The target is a phosphotyrosine protein phosphatase I domain-containing protein from the acalyptrate flies. Its site combines two helical stretches with neighbouring loops, offering a mixture of nonpolar, polar and charged side chains. The binder is a nanobody of 113 residues, and both chains are numbered sequentially, without an antibody numbering scheme. All structures and outcomes described here are computed predictions, not measurements.

Target sequence: MKILFVCLGNTCRSPMAESVMEHLIQKHQLHDWHTDSAGLRDWNVGREPQGRAQHLLQQHGLKSRHLSRLITSQDFYDFDYILGMDSENLKELQQMANSLRPQPHCKILLLGSFLERKEDEIIPDPYFSQGMGGFHSAYLQINESCEAFVKKHRDDNNGS

Starting nanobody: QVQLQESGGGLVQPGGSLRLSCAASGTLFSISTLGWYRQAPGKERELVASIAAVGITYYAESVEGRFTISRDNVKNTLYLQMNSLKPEDTAMYYCRDGFIDSWGQGTQVTVSS

Predicted starting complex, target first:
Amino acid sequence: MKILFVCLGNTCRSPMAESVMEHLIQKHQLHDWHTDSAGLRDWNVGREPQGRAQHLLQQHGLKSRHLSRLITSQDFYDFDYILGMDSENLKELQQMANSLRPQPHCKILLLGSFLERKEDEIIPDPYFSQGMGGFHSAYLQINESCEAFVKKHRDDNNGS
Amino acid sequence: QVQLQESGGGLVQPGGSLRLSCAASGTLFSISTLGWYRQAPGKERELVASIAAVGITYYAESVEGRFTISRDNVKNTLYLQMNSLKPEDTAMYYCRDGFIDSWGQGTQVTVSS
Repeated sequence: MKILFVCLGNTCRSPMAESVMEHLIQKHQLHDWHTDSAGLRDWNVGREPQGRAQHLLQQHGLKSRHLSRLITSQDFYDFDYILGMDSENLKELQQMANSLRPQPHCKILLLGSFLERKEDEIIPDPYFSQGMGGFHSAYLQINESCEAFVKKHRDDNNGS
Repeated sequence: QVQLQESGGGLVQPGGSLRLSCAASGTLFSISTLGWYRQAPGKERELVASIAAVGITYYAESVEGRFTISRDNVKNTLYLQMNSLKPEDTAMYYCRDGFIDSWGQGTQVTVSS
């Protein structure tokens, strides 16, 4: 299973999702699973995750060494899932996929769509929020969504 | 066979203007994030300006208010209008298509009296 997390700047939501998924992959011994993250904007290319995101990861015993990068056309052929955080991410990702030939087979979804609760499927951009509250909320949604993703696909691939 | 070709560089006096062009071949131009980068001697290549497919622009602080990026999706051409040029703007300027991860050959801009 190859999973790409995408947000706007690739310094907040998507690096947190990558770190959470990497932890779950190790915890559940999913040896053939791979995860990465990318952004839709080049503002932060080459930078580490934003300090509030990194601090929150550390509070949960996690860390990210990811350097921000743009999503590329090759990503649509390299990954089984490309998971956006909000509706605008999904719209841009789908437009990119629709322009590619041959048509990619990757599934383009919201990360939060793996939750039963539809009201929680959008993971808002915490970058402009005051303090840590927005980042904490985004982390909880990401963690729960990643757990739901693993549960769904691990149950389907029992013994892989 | 996607190629990016820059033009419009040259020698100009401080306070002058130049317009850079980047012609692209290929079918993905209209959905790509496009950018201008520059590299001065002895320095790392830096992002100067970029424009997303949706039209949102970014400018480095050092050029904001003086440079304008634009794109023409009919002609598959990216532009950089450079006004109020300074000696510190002297560099090789490169066009990039971030979606296909492709670079042009560069065009030299030299700002000197």

At the outset, Leu28 and Ile31 of the binder's CDR1 rest against the target helix bearing Met96 and Ser99, with Leu28 also reaching Leu100. In CDR2, Ser50 hydrogen-bonds to target Asp42, while Ala52, Val54 and Tyr58 meet target Arg41, Glu92 and Trp43, respectively. Framework Leu47 also lies against Asp42, and Phe99 of CDR3 sits by target Ser73. Each round modifies the best design so far, called the template, and is judged against it.

In the first round, the binder receives tyrosine in place of both Leu28 and Gly98, and its complex with the target is predicted to form far less readily. No reliable binding arrangement emerges. In the template, Leu28 lies against target Ser99 and Leu100, while Gly98 in CDR3 only skims Leu70, Ile71 and Thr72. An aromatic ring could crowd either spot, particularly where there was no side chain before, but the two effects cannot be separated.

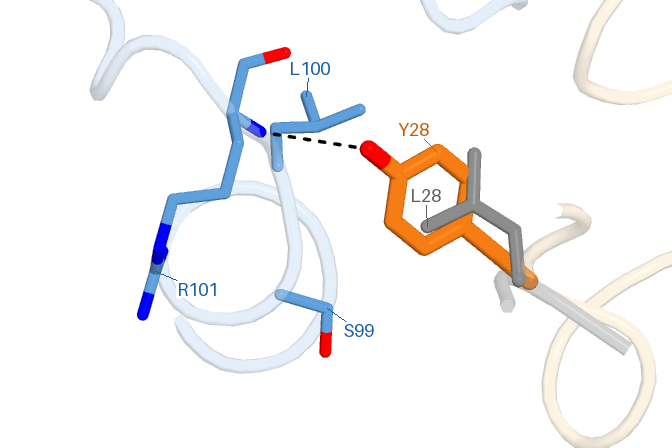
Tyrosine in place of binder Leu28 near target Ser99, Leu100 and Arg101, with the old side chain gray, the new one orange and target residues blue. Only one of the repeated predictions is pictured each time, with dashes for its possible hydrogen bonds; a bond that most other predictions lack is treated as absent in the text.

With valine in place of Gly98 and leucine in place of Phe99, predicted binding weakens sharply. The variant again lacks a dependable pose. The template's Phe99 contacts target Thr72, Ser73, Phe76, Met96 and Leu100, and its backbone hydrogen-bonds to that of Ser73. Leucine keeps the hydrophobic character but loses the ring, while valine adds branched bulk next door. This round alone cannot say which matters.

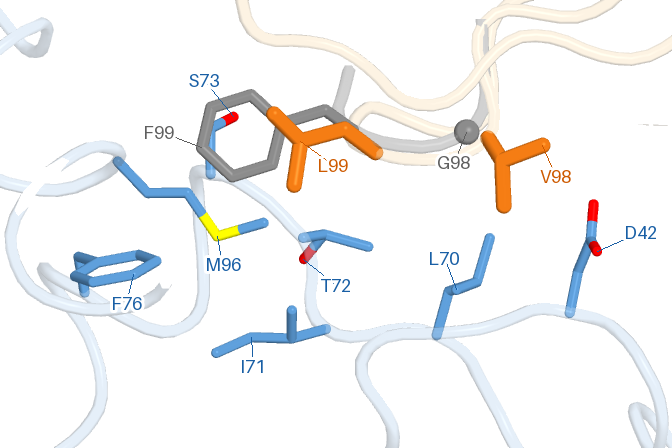
Valine in place of Gly98 and leucine in place of Phe99, overlaid on the template's pose near target Leu70, Thr72, Ser73, Phe76 and Met96.

Once threonine stands in place of Ile31 and alanine in place of Gly98, the modelled interaction is undermined. Thr31 stays against target Ser99 and hydrogen-bonds to it, but gives up isoleucine's contact with Met96. Ala98 skims the same loop as glycine did, and binder Phe99 gains a further hydrogen bond from its backbone to Ser73. The added bonds bring no net benefit, perhaps because polar groups must shed water to form them, though either substitution could be responsible.

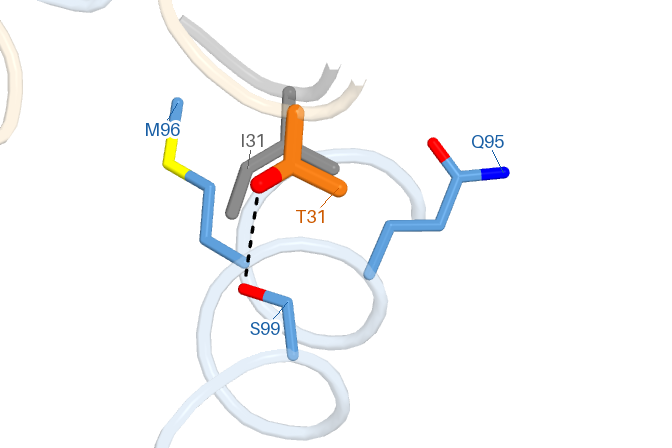
Threonine in place of binder Ile31, beside target Gln95, Met96 and Ser99.

With glutamine in place of Leu28 and aspartate in place of Ser50, the binder may well bind far less avidly, according to the prediction. It cannot be placed with confidence. Glutamine brings a polar amide to the contact with target Leu100, and aspartate puts a negative charge where serine hydrogen-bonded to target Asp42. Repulsion between the carboxylates is a plausible cause, although the change at position 28 may contribute.

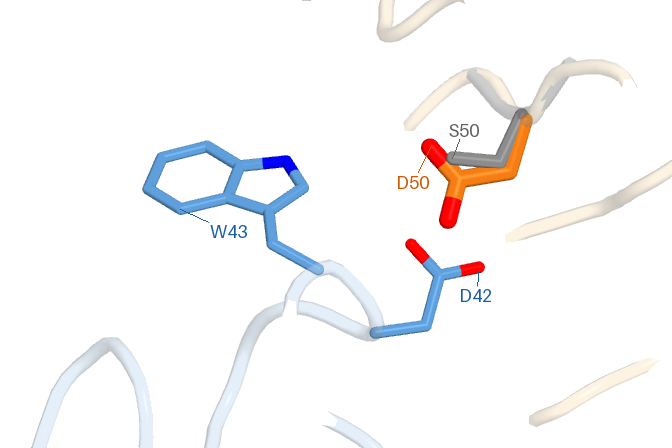
Aspartate in place of binder Ser50, overlaid on the template's pose beside target Asp42 and Trp43.

With histidine in place of Leu28 and lysine in place of Thr33, computed binding comes out much weaker than for the template. Thr33, in CDR1, only grazes target Leu40 and Asp42. Lysine might seem a natural partner for that aspartate, yet no settled complex appears. Its long, charged chain may fit poorly, or histidine may be a poor replacement for leucine against target Leu100.

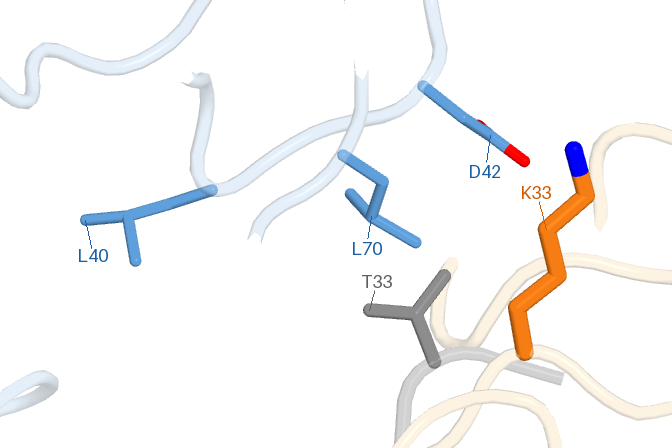
Lysine in place of binder Thr33, near target Leu40, Asp42 and Leu70.

If the binder carries asparagine in place of Tyr58, the complex is expected to form about as readily. The smaller amide keeps contact with target Trp43 and adds a hydrogen bond to Asp42, which may offset the loss of the ring. An aromatic residue thus appears optional here, but with no clear gain the template keeps tyrosine.

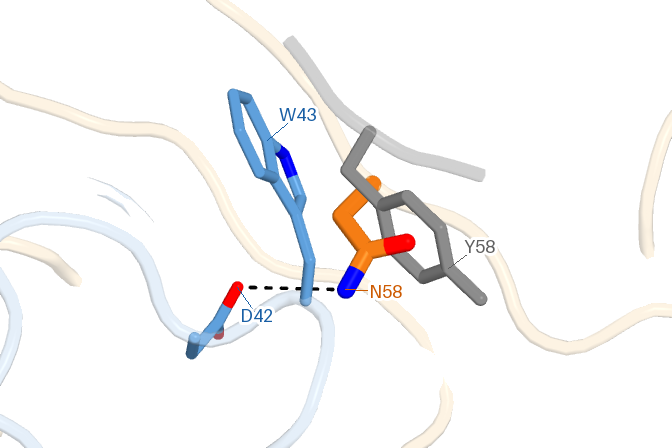
Asparagine in place of binder Tyr58, beside target Asp42 and Trp43.

With glycine in place of Phe99, predicted binding weakens drastically. No trustworthy pose remains, and this time a single substitution is responsible. Glycine can still make backbone hydrogen bonds, but has nothing to lay against target Phe76, Met96 and Leu100, and it makes the loop more flexible. The side chain therefore seems to anchor CDR3 in this nonpolar patch.

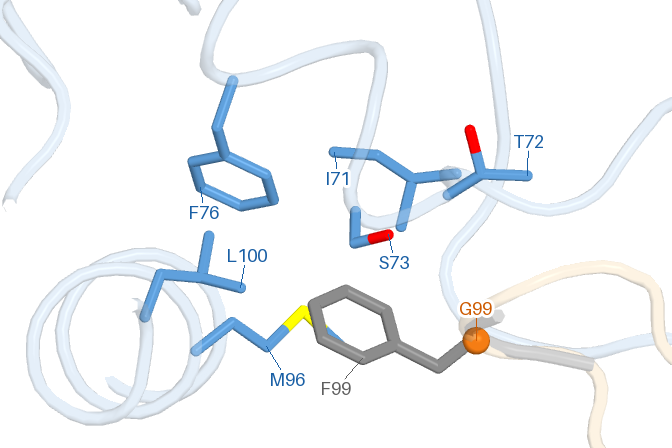
Glycine in place of binder Phe99, overlaid on the template's pose among target Thr72, Ser73, Phe76, Met96 and Leu100.

Once leucine is put in place of Thr33 and serine in place of Phe99, the predicted interaction is severely undermined. The binder finds no convincing position. Small, polar serine is unlikely to cover the surface that phenylalanine did, which would agree with the glycine result. Since that could explain the whole loss, little can be concluded about leucine at position 33.

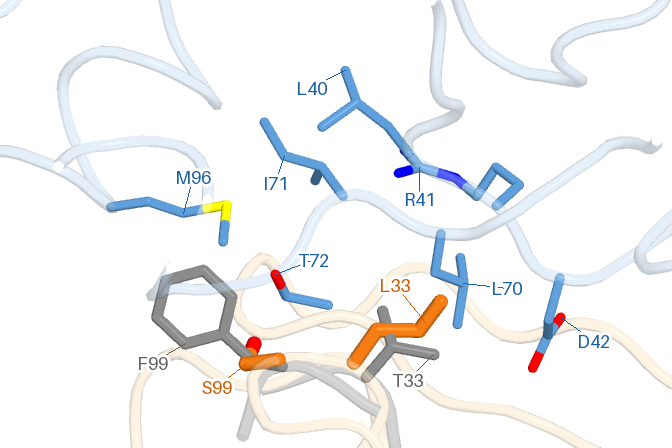
Leucine in place of Thr33 and serine in place of Phe99, near target Leu40, Arg41, Asp42, Leu70, Thr72 and Met96.

With valine in place of Gly98 as the only substitution, the binder is expected to bind far less avidly. It has no well-defined pose, so valine suffices to account for the second round's loss. Glycine's light contact with target Leu70, Ile71 and Thr72 apparently does not mean there is room to spare. The gap may be narrow, or CDR3 may need a backbone shape that glycine adopts most easily. The original design is still the template.

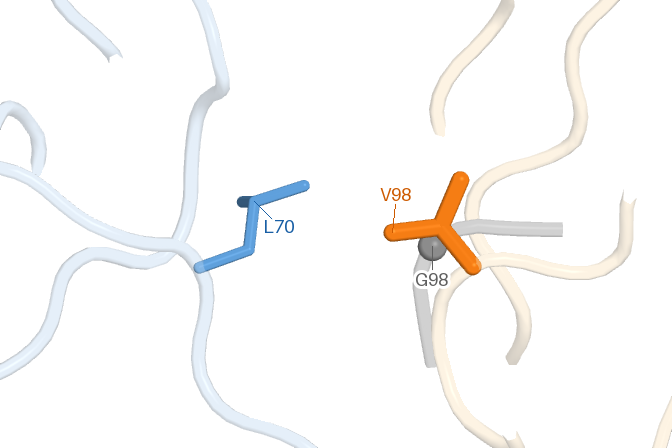
Valine in place of binder Gly98, next to target Leu70.

With valine in place of both Ile31 and Ile56, predicted binding comes out stronger than for the template. Each side chain loses a carbon while remaining branched and nonpolar. Val31 keeps the contact with target Ser99 but not with Met96, and Val56 in CDR2 brushes Arg41 and Trp43 as isoleucine did. These contacts do not explain the gain, and neither substitution can claim it alone. Both enter the new template.

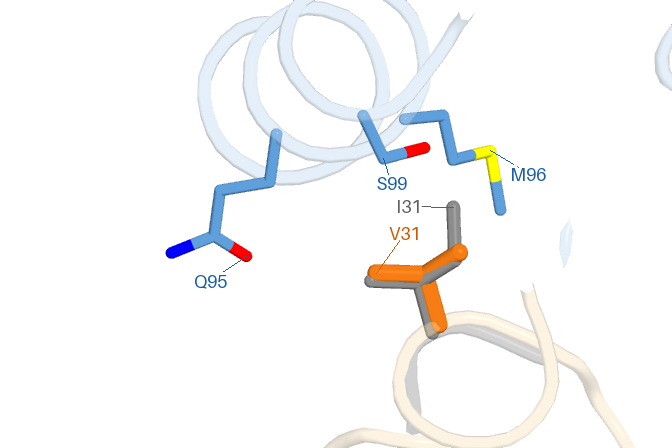
Valine in place of binder Ile31, beside target Gln95, Met96 and Ser99.

If the binder takes proline in place of Ser50 and glycine in place of Val56, the modelled complex forms much less readily. Pro50 still touches target Asp42 but cannot donate serine's hydrogen bond. Gly56 has no persistent contact with the target, and binder Leu47 loses its contact with Asp42. This side of the interface seems to loosen, through the missing bond, an altered CDR2 backbone, or both.

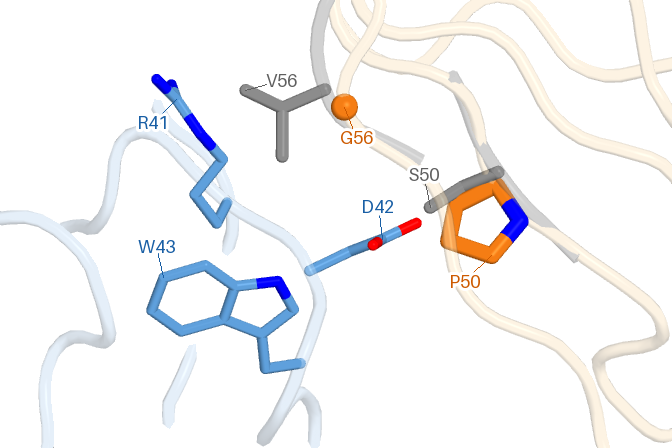
Proline in place of Ser50 and glycine in place of Val56, near target Arg41, Asp42 and Trp43.

With threonine in place of Ile100, predicted binding holds steady. Either side chain at this CDR3 position makes only glancing contact with target Ser73, which probably explains why added polarity matters so little. The template retains isoleucine.

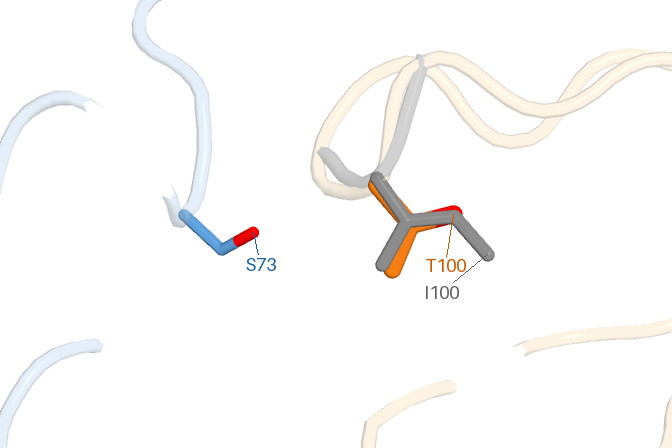
Threonine in place of binder Ile100, near target Ser73.

Once asparagine is set in place of Val31, the computed interaction is greatly undermined. Asn31 still lies against target Ser99, and binder Phe99 gains an extra hydrogen bond from its backbone to Ser73, but binder Val54 loses contact with target Glu92. That distant loss suggests a shift in how the nanobody sits. A polar amide seems less suited to this helix face than a compact nonpolar group, in keeping with the earlier variant containing Thr31.

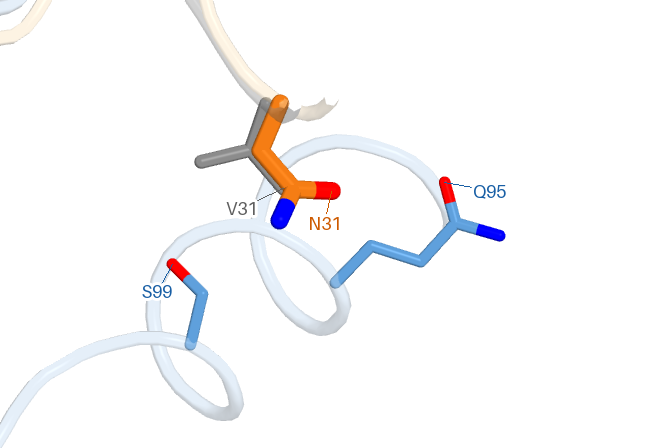
Asparagine in place of binder Val31, beside target Gln95 and Ser99.

With isoleucine in place of Thr33, the prediction is that the binder may well bind more avidly. In the current template, threonine rests against target Leu70. Isoleucine keeps that contact and extends to Arg41 and Asp42. It shares threonine's branching but replaces the hydroxyl with a longer hydrocarbon arm, which probably fills the space between the two target loops better. Even charged residues offer carbon surfaces for such contact. This variant becomes the template.

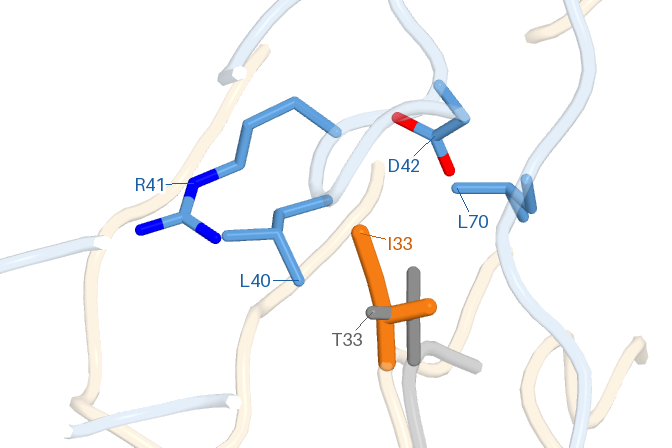
Isoleucine in place of binder Thr33, among target Leu40, Arg41, Asp42 and Leu70.

With isoleucine in place of Val31 and threonine in place of Ile33, modelled binding comes out weaker than for the template. Both substitutions restore starting residues. Ile31 regains target Met96, while Thr33 keeps only Leu70 and lets go of Arg41 and Asp42. The result agrees with the value of Ile33 seen in the previous round, but does not establish whether Ile31 carries a cost of its own.

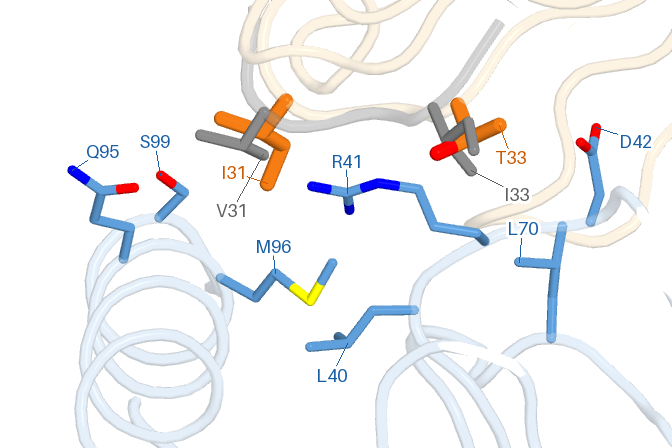
Isoleucine in place of Val31 and threonine in place of Ile33, near target Arg41, Asp42, Leu70, Met96 and Ser99.

If the binder has leucine in place of Phe99, the complex is predicted to form about as readily. Leucine keeps the contacts with target Thr72, Ser73 and Met96 and the backbone hydrogen bond to Ser73. It falls short of Phe76 and Leu100, while binder Val31 now reaches Met96, perhaps compensating. In this template, a sizeable aliphatic side chain can apparently stand in for the ring. It offers no clear advantage, so phenylalanine stays.

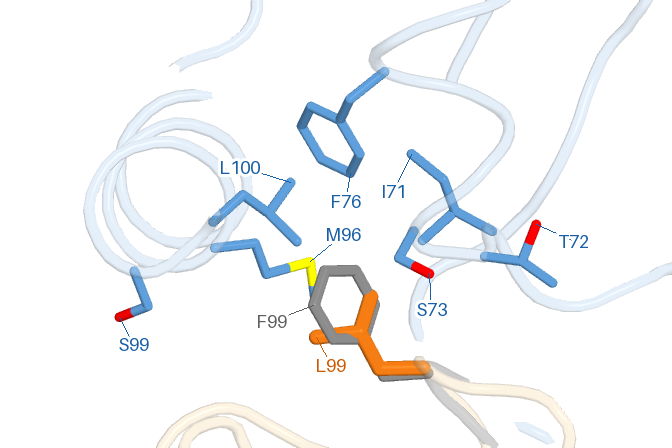
Leucine in place of binder Phe99, among target Thr72, Ser73, Phe76, Met96 and Leu100.

The best design overall has valine in place of Ile31, isoleucine in place of Thr33 and valine in place of Ile56. It is predicted to bind better than the starting nanobody, and its interface is modelled with confidence.

Final nanobody: QVQLQESGGGLVQPGGSLRLSCAASGTLFSVSILGWYRQAPGKERELVASIAAVGVTYYAESVEGRFTISRDNVKNTLYLQMNSLKPEDTAMYYCRDGFIDSWGQGTQVTVSS

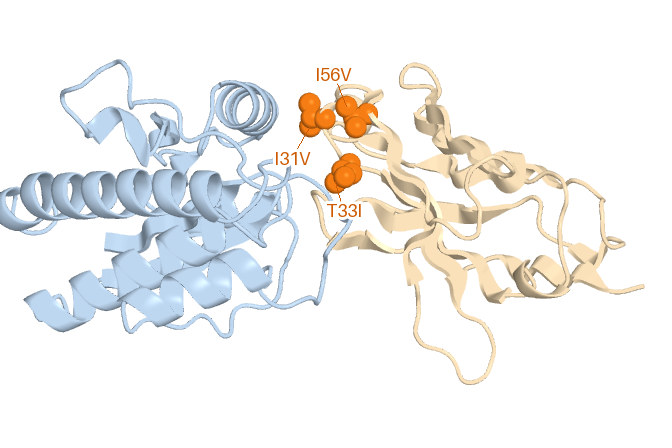
The final complex, with the target pale blue, the binder pale orange and the side chains that differ from the start as orange spheres.

For this target, the predictions favor a substantial hydrophobic side chain at binder position 99, phenylalanine or leucine, with its backbone bonded to target Ser73 and glycine preceding it at position 98. They favor isoleucine at position 33, between target Arg41, Asp42 and Leu70, and a compact nonpolar residue at position 31, where valine succeeds together with Val56. Leu28 against target Leu100 and Ser50 bonded to target Asp42 are prudent to keep, although neither is varied alone. Binder positions 58 and 100 tolerate asparagine and threonine, respectively. The clearest things to avoid are valine at 98, glycine at 99 and asparagine at 31. Paired substitutions also counsel caution with any other side chain at 98, serine at 99, and aspartate or proline at 50. Across these variants, well-fitted nonpolar contact does more for predicted binding than additional hydrogen bonds.